# Editing a nanobody against a winged-helix DNA-binding domain protein

The target is a winged-helix DNA-binding domain protein from Bacillota, possibly one domain of a longer chain: MKLPMRFRILHLISEKENMGVDEVMEALRPEYGGERQWKRGVIYDHLRALKAVGMIETTDVSLDEKGNLVEKFKITDYGKSRLRYLPEGWSN

The starting binder is a nanobody (VHH) of 126 residues: QVQLVESGGGLVQAGGSLRLSCAVSGRGFSEIDYGWFRQAPGKEREFVAGIISRGGSTYVADSAKGRFTISRDNAKNSVYLQMDSLKPEDTALYYCAANPLGFLEPSRDEDYYLYWGQGTQVTVSS

Structure prediction before any mutation:
């Protein structure tokens, strides 16, 4: 039973705080690694959308070795409330 | 958990009207986004209309704009698709779908909808 990727990302962030695009990409590889949507840009867009609706919030902003901003997230109380809609078998 | 049951499909003459209903069971009806999708024989499933919980905004696909209206009734836990000026091209199996994440605008991509009904057939004769 595969969740929509955006809902799966919210679920991932509920399990581990302080996750960014790279952490999410690696975590999704077993389930989505062969799919077209498994791309850094697509995953980043999901994270931005979740933040825009208030389901996740920024915990850390830093620079990588190339000087690019790296943003990490945690789930909000609003985001946690949305996890109650998970299908049976997703009891996290 | 959300369950969706569509009804109101049937056979109708071109130019006619039909109202589809989607009965929603489970908690949280008013905080969930809904969409209508359709699949005609030999074609991919396509977005028809969506309604979001945040602000109640709706969106109707270009092929149905001006003819179809999506609405919701929180008291009856139901979502509706009013279809007017029907054309033979509207013949399809119509699905109600639920997106419990809550977006800022209706999603047209079926991959964002977690729960789906079984569909109701609409057939428009010439």
């Amino acid at each position: 039973m595969k969740l929509p990727m955006r809902f799966r990302i919210l679920h991932l962030i509920s399990e581990k705080e302080n996750m960014g695009v790279d952490e999410v990409m690696e975590a999704l590889r077993p389930e989505y690694g062969g799919e077209r949507q498994w791309k850094r840009g697509v995953i980043y867009d999901h994270l931005r959308a979740l933040k825009a609706v208030g389901m996740i919030e920024t915990t850390d902003v830093s620079l990588d070795e190339k000087g690019n901003l790296v943003e990490k997230f945690k789930i909000t109380d609003y985001g946690k409330s949305r996890l109650r809609y998970l299908p049976e078998g997703w009891s996290n | 958990q959300v369950q969706l049951v569509e009804s109101g499909g049937g056979l109708v003459q071109a130019g006619g009207s039909l109202r589809l209903s989607c009965a929603v069971s489970g908690r949280g009806f008013s905080e969930i986004d809904y969409g209508w999708f359709r699949q005609a024989p030999g074609k991919e499933r396509e977005f028809v209309a969506g309604i979001i919980s945040r602000g109640g905004s709706t969106y109707v696909a270009d092929s149905a704009k001006g003819r179809f209206t999506i609405s919701r009734d929180n008291a009856k836990n139901s979502v509706y698709l009013q279809m007017d000026s029907l054309k033979p091209e509207d013949t399809a199996l119509y699905y109600c779908a639920a997106n419990p994440l809550g977006f800022l605008e209706p999603s047209r991509d079926e991959d964002y909808y977690l729960y789906w009904g079984q569909g109701t057939q609409v057939t428009v004769s010439s």

Residues are numbered sequentially along each chain, not by an antibody scheme. Every structure and every change in binding described here comes from computation, and none has been checked by measurement.

## The site

The target presents a mostly helical surface, where hydrophobic F7, V53 and M55 and aromatic Y85 lie among the basic residues R6 and R82.

The nanobody meets it mainly through CDR3. Binder P100, L101 and L114 gather around target F7, while binder F103 and Y112 lie against target R6. From CDR1, E31 and I32 contact target Y85, and from CDR2, R54 reaches the backbone of target V53. Each round edits the parent sequence, meaning the best design up to that point.

## Round 1: Y113F and Y115G

Both edits fall in CDR3. Y113 only brushes target P4, while Y115 hydrogen-bonds to the backbone of target Y85.

Predicted binding is far weaker, and the parent sequence stays. The variant cannot be placed reliably on the target. Glycine removes a whole side chain and loosens the backbone, which may matter more than the hydroxyl lost at 113, but the edits are not separated.

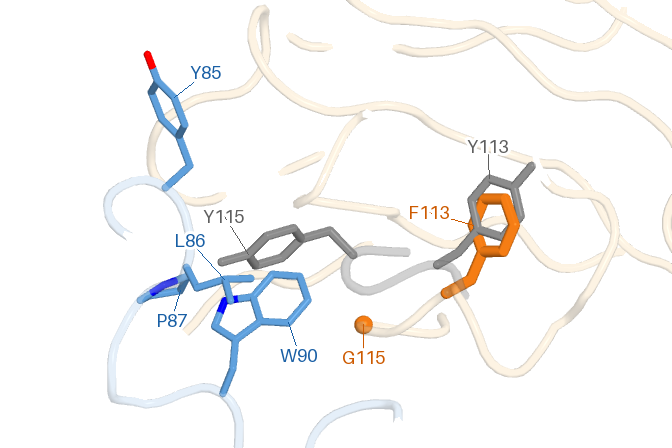
Y115G and Y113F near target Y85, L86, P87 and W90, with old side chains gray, new ones orange and target residues blue. Here and below, any dashes link polar atoms that lie close in one sampled model; the discussion ignores those that don't recur across predictions.

## Round 2: E31Q and R54W

In CDR1, E31 lies against target R82 and Y85 and hydrogen-bonds to both. In CDR2, R54 bonds to the backbone of target V53.

The variant is a poorer predicted binder and is dropped. Its modelled position is too uncertain to give contacts. Glutamine gives up a negative charge beside a basic patch, and tryptophan lacks arginine's flexible reach, so either could be responsible.

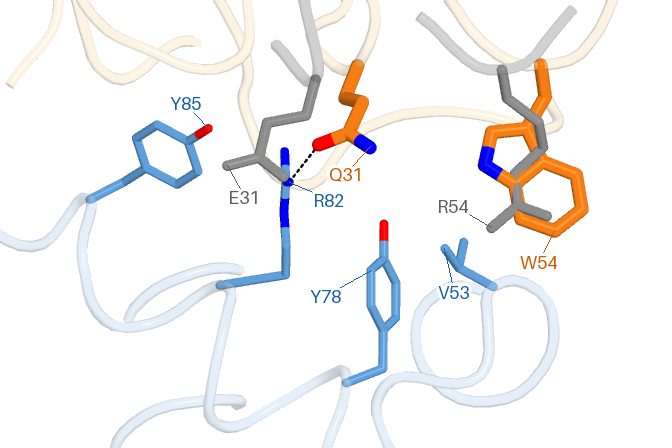
E31Q and R54W with target V53, Y78, R82 and Y85.

## Round 3: G28F and I32P

These CDR1 positions both face target Y85, which G28 grazes and I32 rests against.

Predicted affinity is much lower, so neither edit is kept. No dependable complex emerges. A ring in place of glycine and a backbone-restricting proline could each distort CDR1.

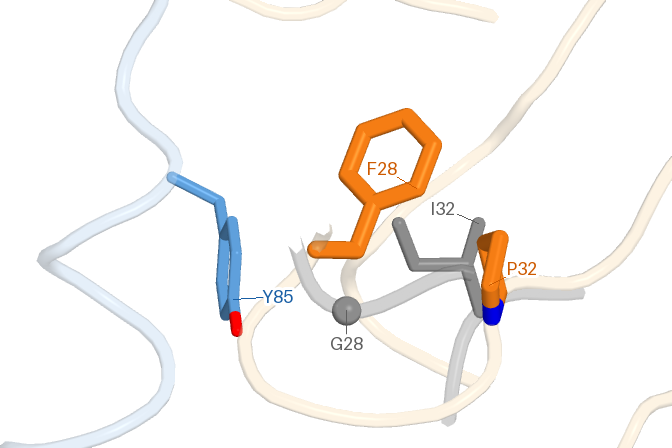
G28F and I32P beside target Y85.

## Round 4: P100F and G102F

In CDR3, P100 sits against target F7 and Y85, and its backbone hydrogen-bonds to target R82. Binder G102 lightly contacts target V53 and M55.

The pair scores below the parent sequence and is set aside. The new contacts are unresolved, though the added rings may be too bulky for a stretch of loop so close to the target.

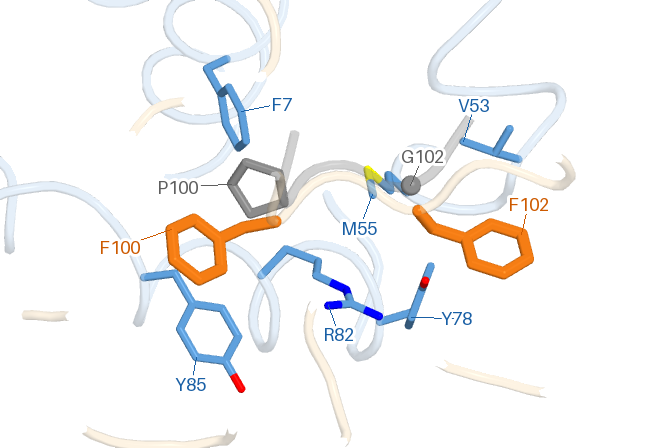
P100F and G102F among target F7, V53, M55, Y78, R82 and Y85.

## Round 5: L114W

L114, late in CDR3, nestles among target P4, F7 and P87.

With tryptophan, the nanobody is predicted to bind more weakly, and leucine stays. There is no trustworthy structure to inspect, but the effect belongs to this edit alone. The nonpolar patch probably fits leucine better than a broad, rigid indole.

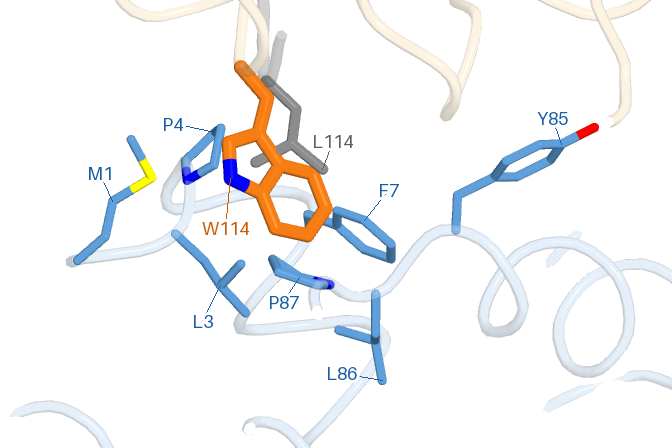
L114W with nearby target residues, including P4, F7, Y85 and P87.

## Round 6: E31Y

This edit replaces the CDR1 glutamate that hydrogen-bonds to target R82 and Y85.

Predicted affinity is essentially unchanged, and the parent sequence is retained. Tyrosine only skims target Y78 and R82. Elsewhere, the backbone of binder R27 gains a hydrogen bond to target Y85, and binder Y112 trades target H46 for P4 and F7. These gains may offset the loss of glutamate's bonds.

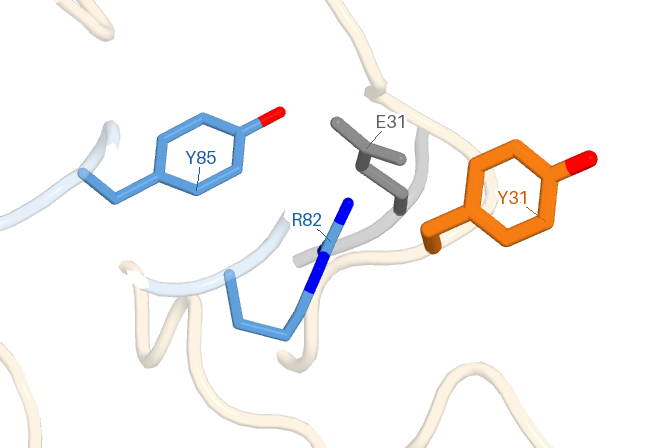
E31Y beside target R82 and Y85.

## Round 7: P100V and Y115W

The edits sit at opposite ends of CDR3. P100 contacts target F7, R82 and Y85, and Y115 bonds to the backbone of target Y85.

Predicted binding is weaker, and the pair is not carried forward. The binding geometry is uncertain. Valine changes the loop's backbone freedom and tryptophan replaces the tyrosine's phenol with a larger ring, but this round alone cannot tell their effects apart.

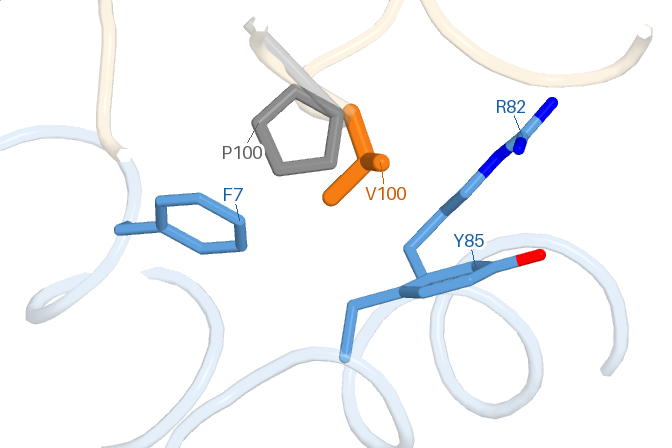
P100V with target F7, R82 and Y85.

## Round 8: L101R and Y112F

Within CDR3, L101 lies against target R6, F7 and M55, and Y112 against target R6 and H46.

This variant scores far below the parent sequence and is discarded. It finds no convincing placement. Arginine would bring positive charge into a hydrophobic patch beside target R6, a plausible penalty, although the hydroxyl lost at 112 may also count.

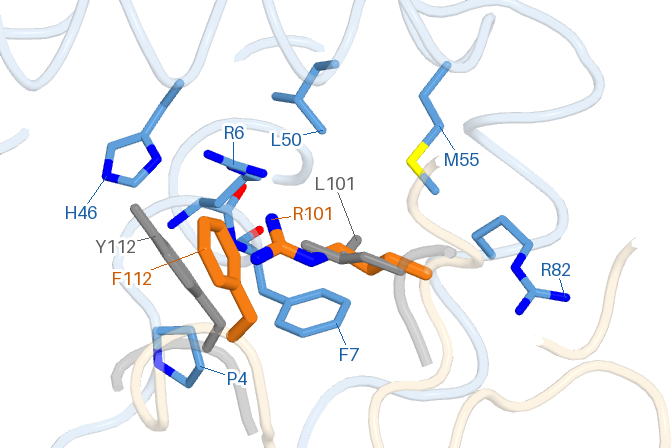
L101R and Y112F near target R6, F7, H46 and M55.

## Round 9: P100V

Valine now enters CDR3 alone, replacing the proline that touches target F7 and Y85 and bonds through its backbone to target R82.

Predicted affinity is higher, and P100V joins the parent sequence. Valine makes the same contacts, so they do not explain the gain. A compact residue without proline's constraint may let the loop settle more comfortably. The result also points to Y115W as the liability in round 7.

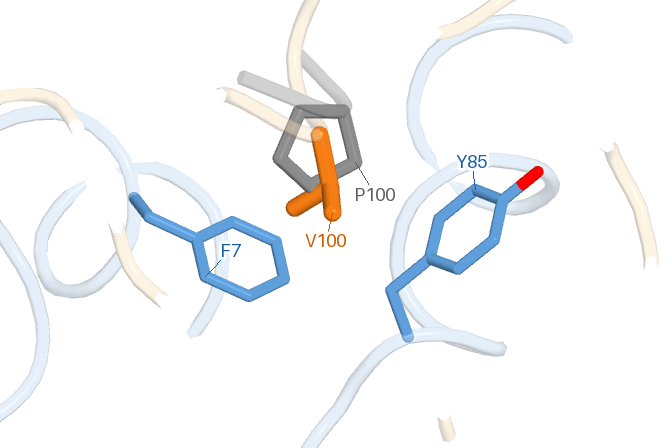
P100V against target F7 and Y85.

## Round 10: F103R and R108V

In CDR3, F103 leans on target R6, while R108 has no lasting contact with the target.

The variant is predicted to bind more tightly, and both edits enter the parent sequence. R103 lies along target V53 and Y78 and hydrogen-bonds to the V53 backbone, while V108 stays out of the interface. Binder D109 gains a salt bridge with target R6, and the backbone of binder L101 bonds to target Y78. Binder R27 comes against target Y85 as binder V2 leaves it, and binder E31 loses its close fit against target R82 and Y85.

The interface appears to rearrange, which may explain the gain, but neither edit can be credited alone.

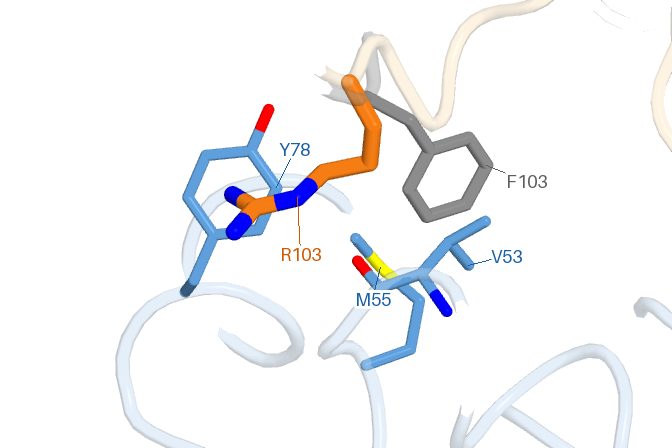
F103R with target V53, M55 and Y78, the old binder superimposed on the new pose.

## Round 11: L101Y and Y115F

In CDR3, L101 now contacts target F7 and M55 and makes a backbone hydrogen bond to target Y78. Binder Y115 still bonds to the backbone of target Y85.

The result is a much poorer predicted binder, and the parent sequence stands. No reliable arrangement is found. Tyrosine may crowd the space leucine fills, and phenylalanine at 115 has no hydroxyl to offer.

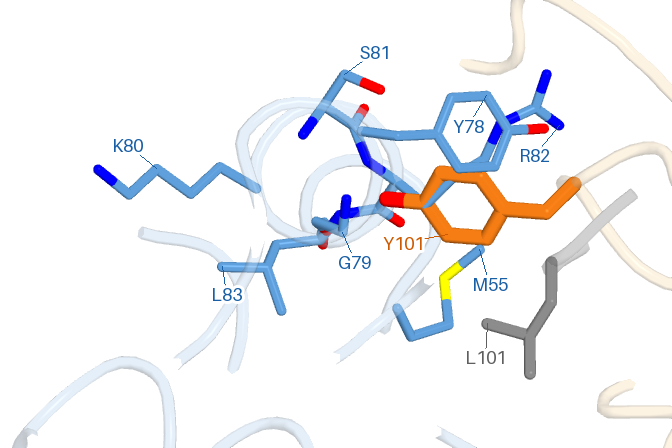
L101Y near target M55, Y78 and R82, the variant superimposed on the earlier design's pose.

## Round 12: D109Y

D109 is the CDR3 aspartate that forms a salt bridge with target R6.

Predicted affinity is far lower with tyrosine, so aspartate remains. Y109 makes no persistent contact. The hydrogen bonds from binder L101 to target Y78 and from binder Y112 to target A49 also vanish, while binder V2 and E31 recover their earlier contacts. This partial reversal of round 10 suggests that the salt bridge holds the rearranged interface in place.

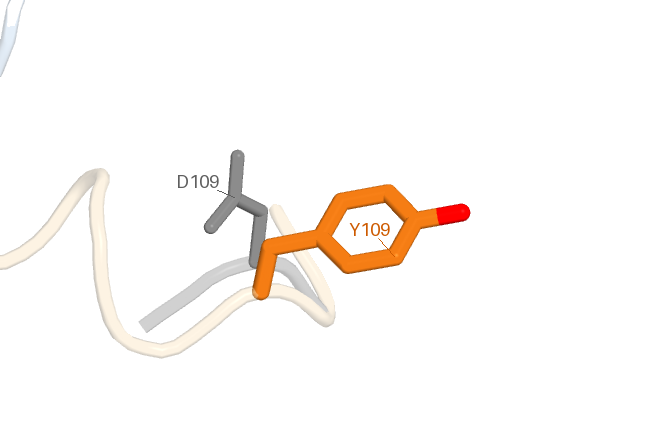
D109Y, with the old binder superimposed on the new pose and no target residue near enough to draw.

## Round 13: G28V and G102M

Both glycines make only glancing contact: G28 in CDR1 with target Y85, and G102 in CDR3 with target Y78 and R82.

The nanobody is predicted to bind much more weakly, and both glycines stay. V28 holds no contact, and M102 merely brushes target V53, M55, Y78 and R82. Binder V100 and Y115 gain contact with target F7 and Y85, respectively, but binder L101 loses its bond to target Y78 and binder Y112 its fit against target A49. One or both loops may need a shape that glycine allows.

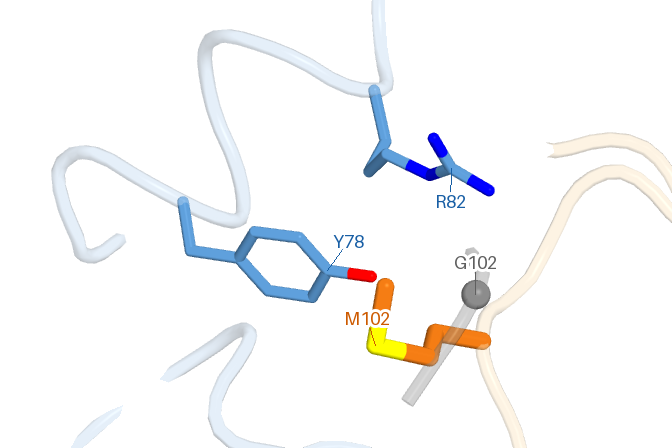
G102M beside target Y78 and R82.

## Round 14: I52T

I52 lies in CDR2 and does not consistently touch the target.

The variant scores far below the parent sequence and is not kept. Its placement is unresolved, and the contacts do not explain the loss. An indirect effect on how the binder's loops are supported is possible.

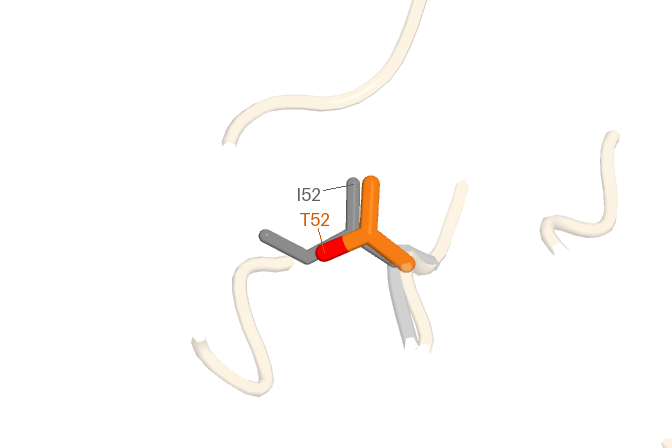
I52T superimposed on the earlier design's pose, with no target residue close enough to show.

## Round 15: E31V

In the current parent sequence, E31 of CDR1 hydrogen-bonds to target R82 and Y85 and also forms a salt bridge with target R84.

Predicted binding is far weaker, and glutamate is retained. The complex cannot be modelled with confidence. Valine lacks both charge and a polar group, which probably suits this patch badly. Tyrosine was tolerated in round 6, but it has a polar tip and entered a parent without that salt bridge.

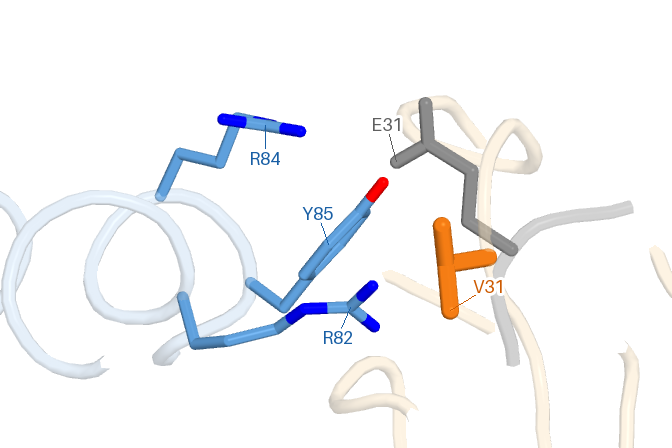
E31V near target R82, R84 and Y85, overlaid on the earlier design's pose.

## Round 16: L101M and Y115L

These CDR3 edits replace the leucine against target F7 and M55 and the tyrosine bonded to the backbone of target Y85.

Predicted affinity is much lower, leaving the parent sequence as it is. No clear binding mode appears. Methionine is a fairly conservative substitute, whereas leucine's side chain cannot hydrogen-bond, so suspicion leans toward 115 without proof.

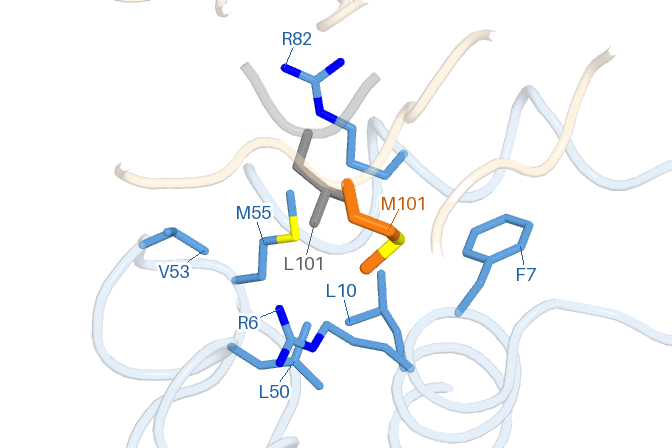
L101M among target R6, F7, L10, L50, V53, M55 and R82.

## Round 17: R27K and Y115R

R27 in CDR1 rests on target Y85, and Y115 in CDR3 bonds to that residue's backbone.

Together the edits make a far poorer predicted binder, and both are dropped. Their contacts cannot be read reliably. Arginine at 115 can donate hydrogen bonds but lacks tyrosine's rigid ring, and lysine at 27 lacks the flat guanidinium that can lie against an aromatic partner. Either difference could matter.

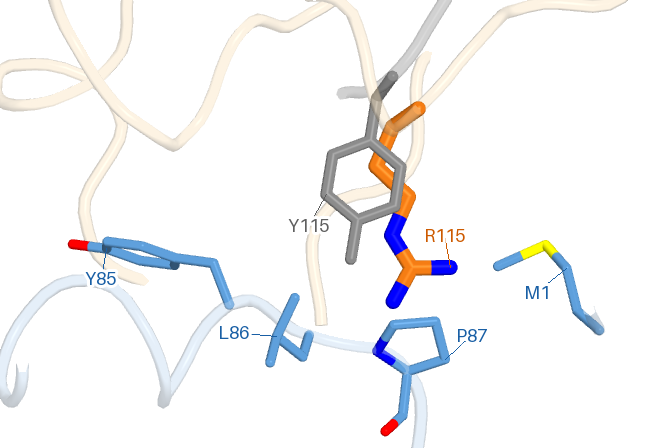
Y115R with target M1, Y85, L86 and P87.

## Round 18: Y112M and Y115M

In CDR3, Y112 sits against target A49 and V53 and hydrogen-bonds to the A49 backbone. Binder Y115 bonds to the backbone of target Y85.

The pair scores far below the parent sequence and is rejected. The model gives no dependable geometry. Neither methionine can replace a tyrosine hydroxyl, but this round does not show which position accounts for the loss.

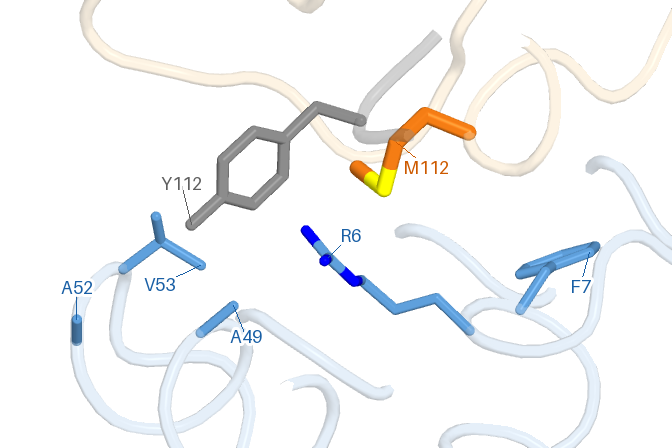
Y112M near target R6, F7, A49, A52 and V53.

## Round 19: I52T and Y112M

I52 in CDR2 has no stable target partner. Y112 in CDR3 contacts target A49 and V53 and bonds to the A49 backbone.

Predicted binding is stronger, and both edits are carried forward. T52 remains outside the interface, while M112 fits against target R6, A49 and V53. The bond from binder L101 to target Y78 is lost.

This variant differs from that of round 14 only by Y112M, so methionine helps when T52 is present, perhaps because its flexible chain follows this surface well. Y115M thus becomes the likelier culprit in round 18. The contacts do not explain why I52T is costly alone yet acceptable here, and Y112M is never tried by itself.

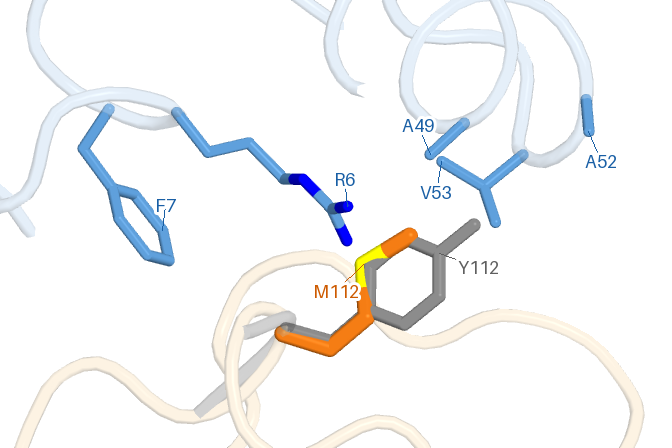
Y112M with target R6, F7, A49, A52 and V53.

## The final design: I52T, P100V, F103R, R108V and Y112M

The best design overall is: QVQLVESGGGLVQAGGSLRLSCAVSGRGFSEIDYGWFRQAPGKEREFVAGITSRGGSTYVADSAKGRFTISRDNAKNSVYLQMDSLKPEDTALYYCAANVLGRLEPSVDEDMYLYWGQGTQVTVSS

Its predicted affinity is far higher than that of the starting nanobody, and its interface is modelled with confidence.

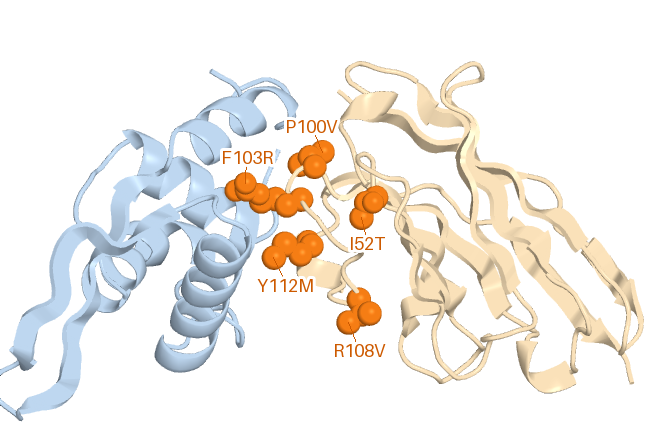
The whole final complex, with the target pale blue, the binder pale orange and side chains that differ from the start as orange spheres.

## What this target wants from a binder

The predictions favor modestly sized aliphatic side chains at the center of the interface: binder V100 against target Y85, binder L101 against target F7 and M55, and binder L114 against target P4, F7 and L86. Flexible M112 on the binder, in the company of T52, covers target R6, A49 and V53.

Around this center, they favor well-placed polar groups. Binder D109 pairs with target R6, and binder E31 bonds to target R82 and Y85, with single edits supporting both choices. Binder R103 and Y115 reach the target backbone at V53 and Y85, respectively. Every variant lacking Y115 is a poorer predicted binder, although each also carries a second edit.

The predictions argue against tryptophan at binder position 114, tyrosine at 109 and valine at 31. Paired edits suggest also avoiding aromatic bulk at 100 to 102, positive charge at 101, proline at 32 and replacement of the glycines at 28 and 102. That evidence is less certain, because P100V, I52T and Y112M each appear in a poorer predicted binder as well as in the best one.